# Mutating an antibody against a dinitrogenase cofactor biosynthesis protein

The target is a dinitrogenase iron-molybdenum cofactor biosynthesis domain-containing protein from Desulfurobacteriaceae, possibly just one domain of it.

Target sequence: MRIAVPVNEDNGLDSTICEHFGHAPYFAIIDVEGESINLSIFPNPAVEHAAGQIPRMLAEKGVNMIIASRMGEKAKLFFKQFGIEAVTGASGTLKDIISRITA

Starting antibody Fv, numbered sequentially along each of its heavy and light chains: VH: EVQLLESGGGVVQPGGSLRLSCAASGFWIYFHEMNWVRQAPGRGLEWVSAIGAFNGPTYYADSVKGRFTISRDNSKNTLYLQMNSLRAEDTAVYYCAKLPEIVKVMGNPVVNNYWGQGTLVTVSS VL: DIVMTQSPLSLPVTPGEPASISCRSSQSLLDSKGNYRLDWYLQKPGQSPQLLIYLASNRFSGVPDRFSGSGSGTDFTLKISRVEAEDVGVYYCMQDLQYPITFGQGTRLEIK

The two are predicted to dock like this:
């Protein structure tokens, strides 16, 4: 299971969720494999807000899910077309997200 | 704060049906095996059913197989137990539970275990 | 199915004295990672079960150090070094090596 989270900085577990995934300077990747959870963070390669660019990029990285603060219904449909489930309403830090996953 | 809250218990006649719900807060049930465990009055604990993490398989005790269906709704973060063809021996308090799992978060082991307070199902004529 | 057999089923104890509860499984609980898939629970009167010991010997967070678990293979023991009044309830062992998940019959610990 590979999860993407749009974040404002590359600061490990203290990285904060970016409210607008399309403008996120970074994406975090949370890998949930068996009994292990691992985190990596990379700069968002998208320079412009183009429909489908972020969903396609994340799909090519093997992402199955995106956890975001908010997302329009059109964006959710784009993610679904690439096989990526969108979970919205998240806030806080990556530590908070991982706590909800592992709890 | 993690909480599991069961609801949907009540009194029903033999052959009847009930649907139990377990609303979870503080974690996402999608990532975990979730379980139903029951306890008949004055008796011990009996595991009833499990649903695996993600789109994992479902499992049932022989005593309920074919009559009960475990499911979940990720958008509501809620676990369900659909109970059909109820019998007197199904009378019990039903608990929703996340049983212990060791998860290594960035190499550090974490163990959590959660139980709801239970909901009573009484099957009587 | 893995049958879990507890003894004793009733355990009256004087406060301050030790207690010991046995759990025997009908087959080995050893998993492919070398862990014994046996947990101990306490159910206090009117409450949901609470985890005491996981993987045979590990104390769960917040559990007093007077509780300890031991054993291997098919034979497991929960020990309470000095029983206190709040320890009253029914103790269960549980295996999750394979489905169906099964519990022992329970041991009722009482203060005499």
């Amino acid at each position: 299971m590979r999860i993407a989270v749009p974040v404002n900085e590359d600061n490990g577990l203290d990285s904060t969720i970016c409210e607008h995934f399309g403008h996120a300077p970074y994406f975090a990747i949370i890998d949930v494999e068996g009994e292990s959870i691992n985190l990596s963070i990379f700069p968002n390669p998208a320079v412009e807000h183009a429909a489908g660019q972020i969903p396609r990029m994340l799909a090519e990285k093997g992402v199955n899910m995106i956890i975001a603060s908010r997302m329009g219904e059109k964006a959710k449909l784009f993610f679904k077309q690439f096989g990526i489930e969108a979970v919205t309403g998240a806030s806080g830090t990556l530590k908070d997200i991982i706590s909800r996953i592992t709890a | 704060e993690v909480q599991l809250l069961e609801s949907g218990g009540g009194v029903v006649q033999p052959g009847g049906s009930l649907r139990l719900s377990c609303a979870a807060s503080g974690f996402w049930i999608y990532f975990h095996e979730m379980n139903w465990v029951r306890q008949a009055p004055g008796r011990g604990l009996e595991w009833v059913s499990a649903i695996g993490a993600f789109n994992g398989p479902t499992y049932y005790a022989d005593s309920v197989k074919g009559r009960f269906t475990i499911s979940r709704d990720n958008s509501k973060n809620t676990l369900y137990l659909q109970m059909n063809s109820l019998r007197a021996e199904d009378t019990a308090v039903y608990y929703c539970a996340k049983l212990p799992e060791i998860v290594k978060v960035m190499g550090n082991p974490v163990v959590n275990n959660y139980w709801g307070q239970g909901t009573l199902v009484t099957v009587s004529s | 199915d893995i049958v879990m057999t507890q003894s004793p089923l009733s355990l009256p104890v004087t406060p301050g004295e030790p207690a010991s509860i046995s759990c025997r499984s009908s087959q080995s609980l050893l998993d492919s990672k070398g862990n014994y898939r046996l947990d101990w629970y306490l159910q206090k009167p009117g409450q949901s079960p609470q985890l005491l010991i996981y993987l045979a010997s590990n104390r769960f967070s917040g559990v007093p150090d007077r509780f300890s678990g031991s054993g291997s293979g098919t034979d497991f023991t929960l020990k309470i070094s000095r029983v206190e009044a709040e320890d009253v309830g029914v103790y269960y062992c549980m295996q999750d090596l394979q489905y169906p998940i099964t519990f022992g019959q329970g041991t009722r610990l009482e203060i005499k």

All structures and binding effects here are computed predictions, and none has been measured.

1. Would heavy Phe31→Ile/Tyr114→Arg bind less well than the parent, the best design so far? Yes, it is predicted to bind less well. In CDR-H1, heavy Phe31 packs against target Ile3 and Ile101, while isoleucine keeps Ile101 and trades Ile3 for Met65. In CDR-H3, heavy Tyr114 rests on the target's last residue, Ala103, but arginine finds no steady partner. Heavy Trp28 gains target Val87 yet loses its backbone hydrogen bond to target Arg100. Either mutation could be responsible, and the parent stays.

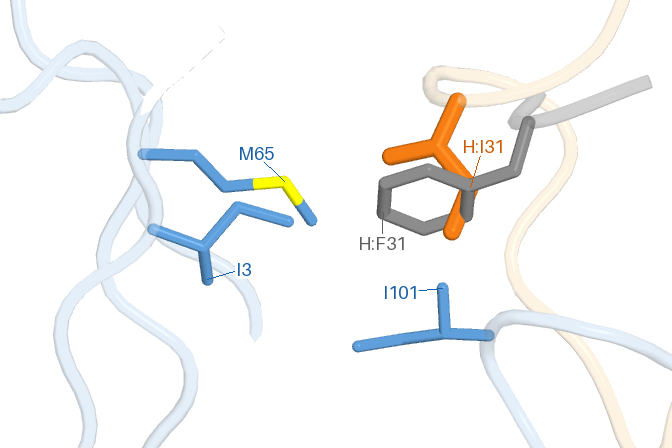
Heavy Phe31→Ile beside target Ile3, Met65 and Ile101, with the old side chain gray, the new one orange and target residues blue. These views use one predicted model apiece and draw its polar contacts as dashes; the text counts only contacts that most of the models share.

2. How does heavy Val103→Gly/Tyr114→Leu affect binding strength? Predicted binding weakens. Heavy Val103, in CDR-H3, packs against Ile37 on a target strand. Glycine has no side chain to offer and only grazes target Glu35, while heavy Leu114 loses the contact with target Ala103. The lost packing plausibly explains the decline, though the two mutations cannot be separated. Neither is kept.

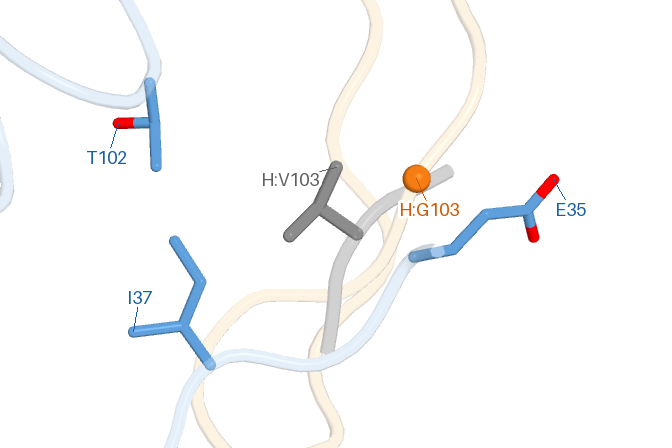
Heavy Val103→Gly near target Glu35, Ile37 and Thr102.

3. Does heavy Asn112→Leu make this a better binder? No, it is predicted to be far worse. Heavy Asn112, in CDR-H3, hydrogen-bonds to the backbone of target Thr102 and packs against target Ala103. Leucine is similar in size, but its side chain cannot form a hydrogen bond, and the candidate has no reliably modelled bound position. This suggests that the end of the target's final helix needs a polar partner here. Asparagine stays.

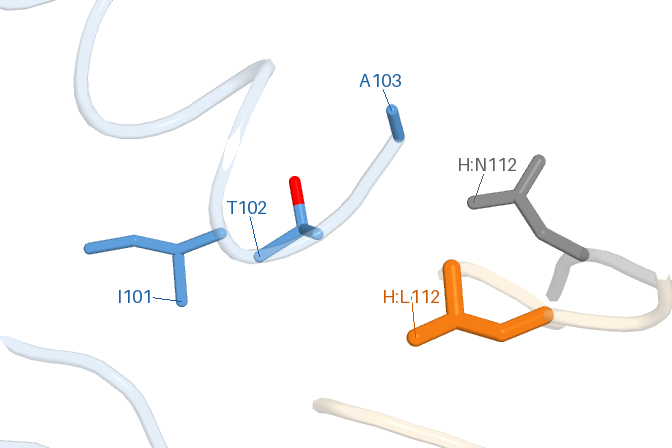
Heavy Asn112→Leu near target Ile101, Thr102 and Ala103.

4. Would heavy Asn113→Ala/light Tyr36→Asn bind less well than the parent? No, predicted binding is about the same. Neither position, in CDR-H3 and CDR-L1 respectively, touches the target steadily before or after mutation, which probably explains the tolerance. Heavy His32 and Asn112 pick up contacts with target Ala103 without evident benefit, and the parent is retained.

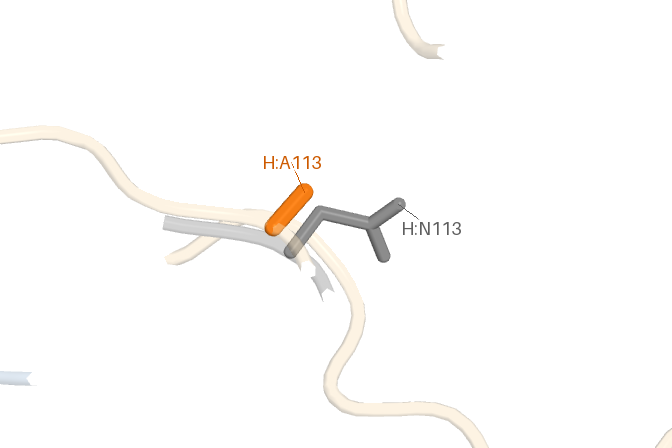
Heavy Asn113→Ala, with no target residue close enough to be drawn.

5. What does heavy Tyr30→Phe/Tyr114→His do to binding strength? Predicted binding strengthens. Heavy Phe30, in CDR-H1, packs against target Met1 and Met65 just as tyrosine did, and shedding the hydroxyl may suit these nonpolar neighbors. Heavy His114 keeps a flat ring against target Ala103, a contact that arginine and leucine lost. Elsewhere, heavy Trp28 gains target Val87, and heavy Val105 shifts from target Thr102 to Ile98. The credit belongs to the pair, and this candidate becomes the parent.

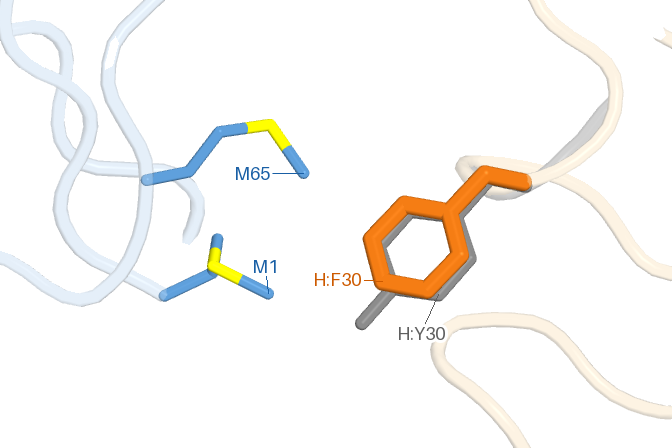
Heavy Tyr30→Phe beside target Met1 and Met65.

6. Is the antibody a better binder with heavy Gly26→Arg/Phe31→Tyr? No, the prediction is much worse, and the complex can no longer be modelled with confidence. In the parent, heavy Gly26 of CDR-H1 just brushes target Arg100 and Ala103, so arginine might add bulk and like charge there. Tyrosine would bring a hydroxyl toward target Ile3 and Ile101, whose side chains cannot satisfy it. Both explanations are tentative, and both mutations are dropped.

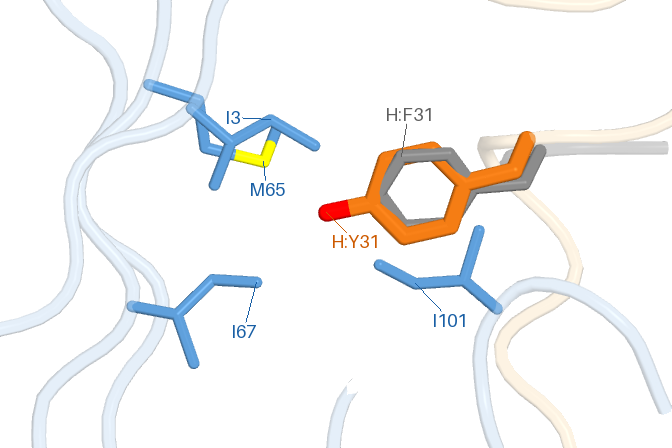
Heavy Phe31→Tyr among target Ile3, Met65, Ile67 and Ile101.

7. Would heavy Phe31→Ala alone bind less well than the parent? Yes, according to the prediction. Alanine still touches target Ile101 but cannot reach Ile3. Its neighbors adjust: heavy Phe30 exchanges target Met1 for Val87, while heavy Trp28 gains target Ala90. In CDR-H3, heavy Lys98 and Val105 lose packing on target Ala103 and Ile98, respectively. In this parent, the rearrangement apparently fails to make up for the missing ring, so phenylalanine stays.

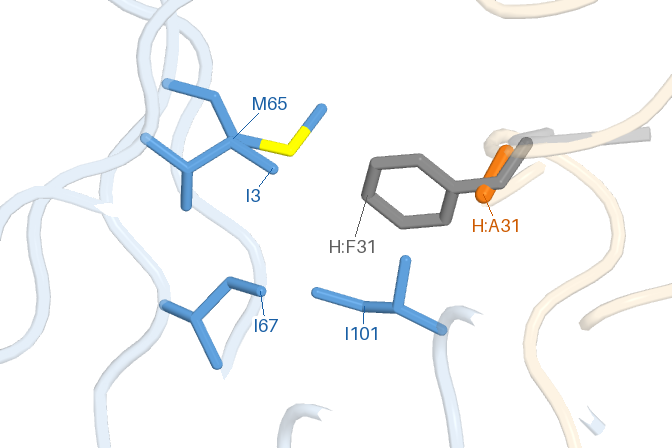
Heavy Phe31→Ala among target Ile3, Met65, Ile67 and Ile101.

8. What is the impact of heavy Phe27→Leu/Lys98→Glu on binding strength? Predicted binding falls sharply. Heavy Phe27, in CDR-H1, lies against target Arg100 and Ala103, whereas leucine keeps only Ala103. Heavy Lys98, in CDR-H3, also packs against Ala103, but glutamate scarcely reaches it or target Thr102. A negative charge may be unwelcome beside the exposed carbonyls at a helix end, though the lost ring could matter as much. The parent stands.

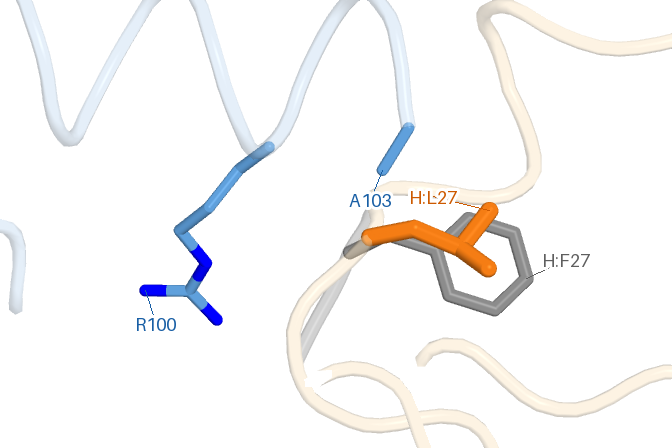
Heavy Phe27→Leu beside target Arg100 and Ala103.

9. Does heavy Ile102→Arg/Lys104→Phe make a better binder? Yes, it is predicted to. Both positions lie in CDR-H3. Heavy residue 104 forms backbone-to-backbone hydrogen bonds with target Glu35 and Ile37, and phenylalanine preserves these while adding packing against Glu35. Heavy Arg102 only skims Glu35, as isoleucine did, so no salt bridge accounts for the gain. Heavy Val105 takes over from heavy Val103 in packing against target Ile37. The added ring may help, but it is not tested alone. Both mutations pass into the new parent.

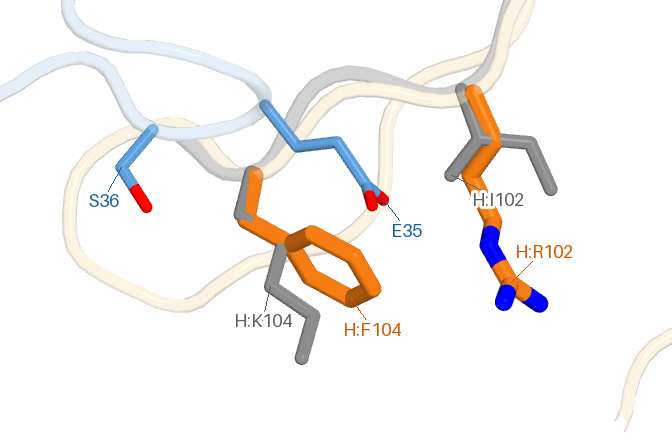
Heavy Lys104→Phe and Ile102→Arg near target Glu35 and Ser36.

10. Would heavy Phe104→Tyr/Val105→Asn bind less well than the parent? Yes, far less well in the prediction, which yields no dependable arrangement of the complex. Heavy Val105 packs against target Ile37 and Ile98, a nonpolar setting likely to suit an amide poorly. Tyrosine could in principle keep the backbone bonds that both lysine and phenylalanine make at heavy position 104. Asparagine is therefore the likelier culprit, although this is unproven. Neither mutation is kept.

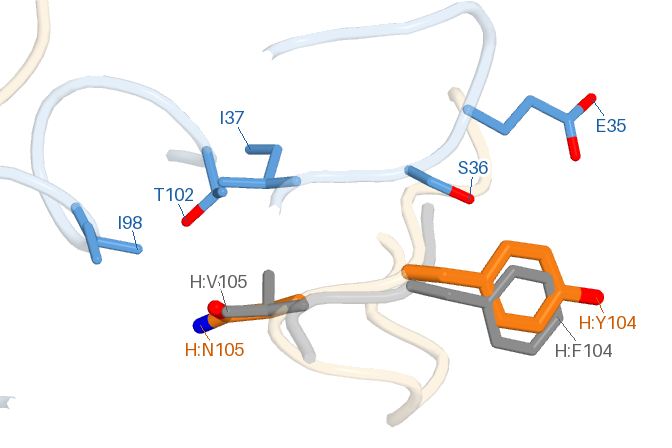
Heavy Phe104→Tyr and Val105→Asn near target Glu35, Ser36, Ile37, Ile98 and Thr102.

11. How does binding strength respond to heavy Glu101→Arg? It is predicted to increase. Heavy Glu101, in CDR-H3, has no steady target contact, while arginine reaches the backbone of target Gly34 and hydrogen-bonds to it. The mutation also removes a negative charge near the loop carrying target Glu35. The new bond, the charge change or both probably help, even though heavy Phe104 stops packing against Glu35. This candidate becomes the parent.

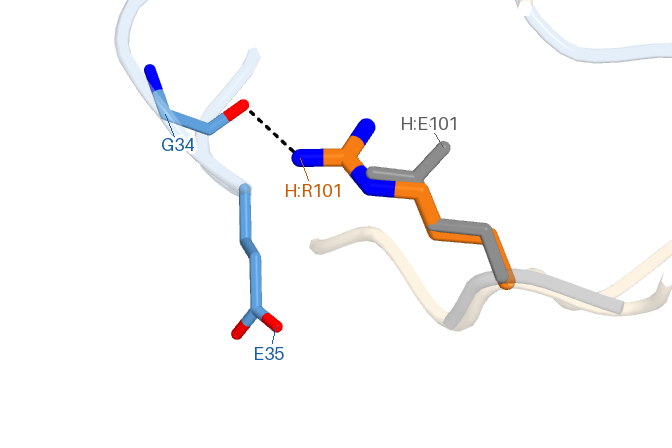
Heavy Glu101→Arg near target Gly34 and Glu35.

12. Does heavy Phe31→Ala make the current parent a better binder? No, it makes little predicted difference. As in candidate 7, alanine keeps target Ile101 and loses Ile3, and heavy Phe30 moves from target Met1 to Val87. Light Lys33, in CDR-L1, also loses its salt bridge to target Glu35. The intervening CDR-H3 mutations may make the ring less necessary, showing how a mutation's effect can depend on its background. The parent is unchanged.

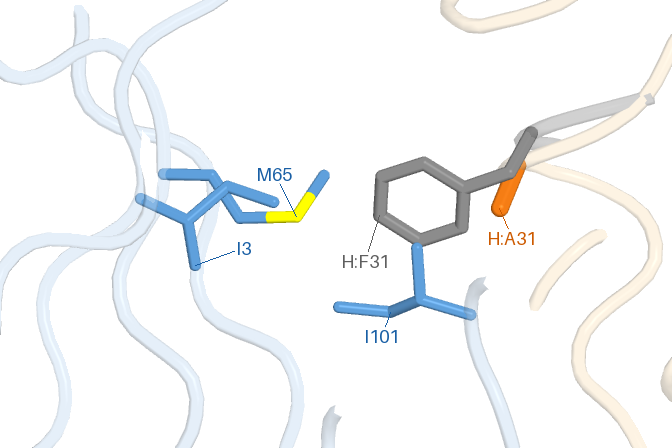
Heavy Phe31→Ala near target Ile3, Met65 and Ile101.

13. Would heavy Phe31→Ala/Asn112→Thr bind less well than the parent? No, it is expected to bind about as well. Heavy Ala31 again keeps only target Ile101, and heavy Phe54 of CDR-H2 now contacts target Ile3. Heavy Thr112 keeps the packing on target Ala103 and hydrogen-bonds to the backbones of both Thr102 and Ala103. Since the alanine alone is neutral in this parent, threonine seems an adequate substitute, probably because its hydroxyl can do what leucine could not. The parent stays.

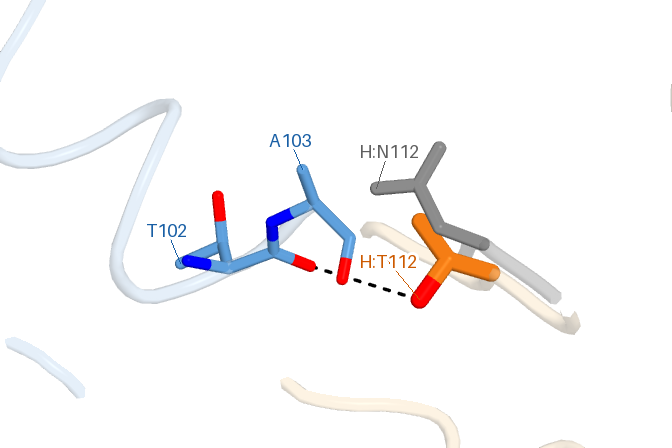
Heavy Asn112→Thr beside target Thr102 and Ala103.

14. What effect does heavy Phe31→Leu/Lys98→Tyr have on binding strength? Predicted binding decreases. Heavy Leu31 keeps target Ile101 but exchanges Ile3 for Met65, and heavy Phe30 loses target Met1. Heavy Lys98 in this parent both packs against target Ala103 and hydrogen-bonds to its backbone. Tyrosine keeps the packing but bonds to target Thr102 instead. Because alanine is tolerated at heavy position 31, losing Ile3 is an incomplete explanation. Leucine's branched shape or the lost positive charge may be responsible, and both mutations are discarded.

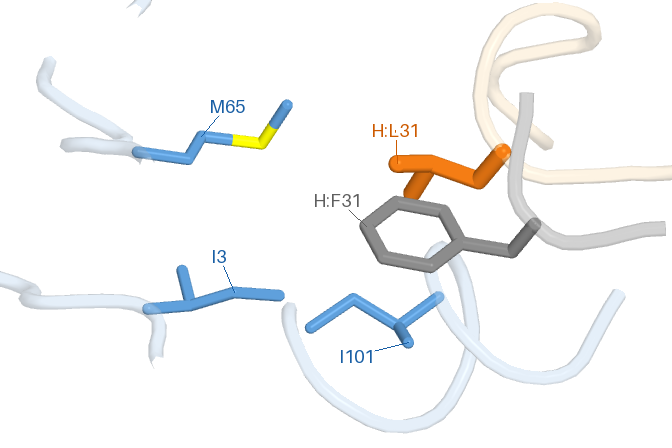
Heavy Phe31→Leu near target Ile3, Met65 and Ile101.

15. Does heavy His32→Gln/Arg101→His give a better binder? No, the prediction is about the same. In CDR-H1, heavy Gln32 preserves histidine's hydrogen bond to the backbone of target Ile101 but loses its packing on Thr102. Heavy His101 gives up the bond to target Gly34 and only grazes Glu35, and light Lys33 loses its salt bridge. The contacts do not explain why these losses cost so little. Removing the glutamate may have mattered more in candidate 11 than adding the bond. The parent is kept.

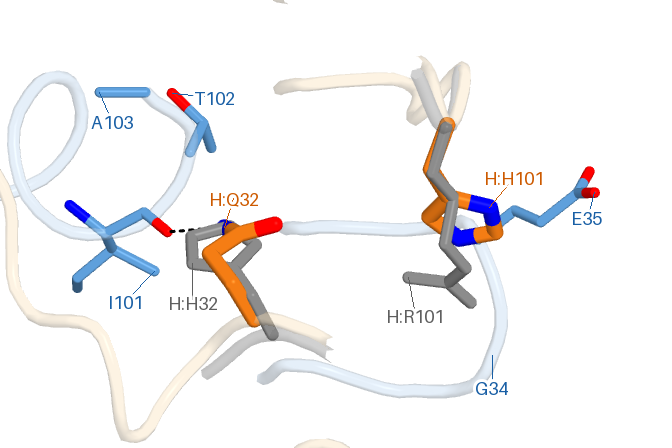
Heavy His32→Gln and Arg101→His near target Gly34, Glu35, Ile101, Thr102 and Ala103.

The best design overall is candidate 11, which carries heavy Tyr30→Phe/Glu101→Arg/Ile102→Arg/Lys104→Phe/Tyr114→His. It is predicted to bind far better than the starting antibody, with a confidently modelled interface.

Final sequence: VH: EVQLLESGGGVVQPGGSLRLSCAASGFWIFFHEMNWVRQAPGRGLEWVSAIGAFNGPTYYADSVKGRFTISRDNSKNTLYLQMNSLRAEDTAVYYCAKLPRRVFVMGNPVVNNHWGQGTLVTVSS VL: DIVMTQSPLSLPVTPGEPASISCRSSQSLLDSKGNYRLDWYLQKPGQSPQLLIYLASNRFSGVPDRFSGSGSGTDFTLKISRVEAEDVGVYYCMQDLQYPITFGQGTRLEIK

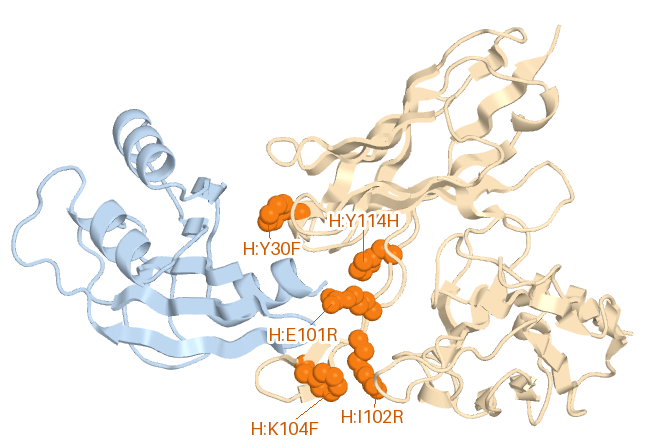
The whole final complex, with the target pale blue, the binder pale orange and side chains that differ from the start as orange spheres.

Against this target, the predictions favor an interface carried mostly by the heavy chain, with aromatic CDR-H1 side chains covering a nonpolar patch. Heavy Trp28, never mutated here, lies against target Ile67, Val87, Ile97, Arg100 and Ile101. Heavy Phe27 covers target Arg100 and Ala103, and heavy Phe30 covers Met1 and Met65. At heavy position 31, phenylalanine is the safest choice, with alanine tolerated only after the CDR-H3 gains.

At the end of the target's final helix, the predictions favor hydrogen-bond donors for the backbone of Ile101, Thr102 and Ala103: histidine or glutamine at heavy 32, lysine at heavy 98, and asparagine or threonine at heavy 112. A ring at heavy 114 maintains packing on target Ala103. Along target Glu35 to Ile37, they favor backbone pairing by heavy Phe104 and Met106, nonpolar valines at heavy 103 and 105, and arginine or histidine over glutamate at heavy 101. The light Lys33 salt bridge appears dispensable.

The clearest substitution to avoid is leucine at heavy 112. With less certainty, because each came paired with another mutation, the predictions also discourage added bulk at heavy 26, loss of the ring at heavy 27, tyrosine or branched side chains at heavy 31, an acid at heavy 98 and a polar side chain at heavy 105.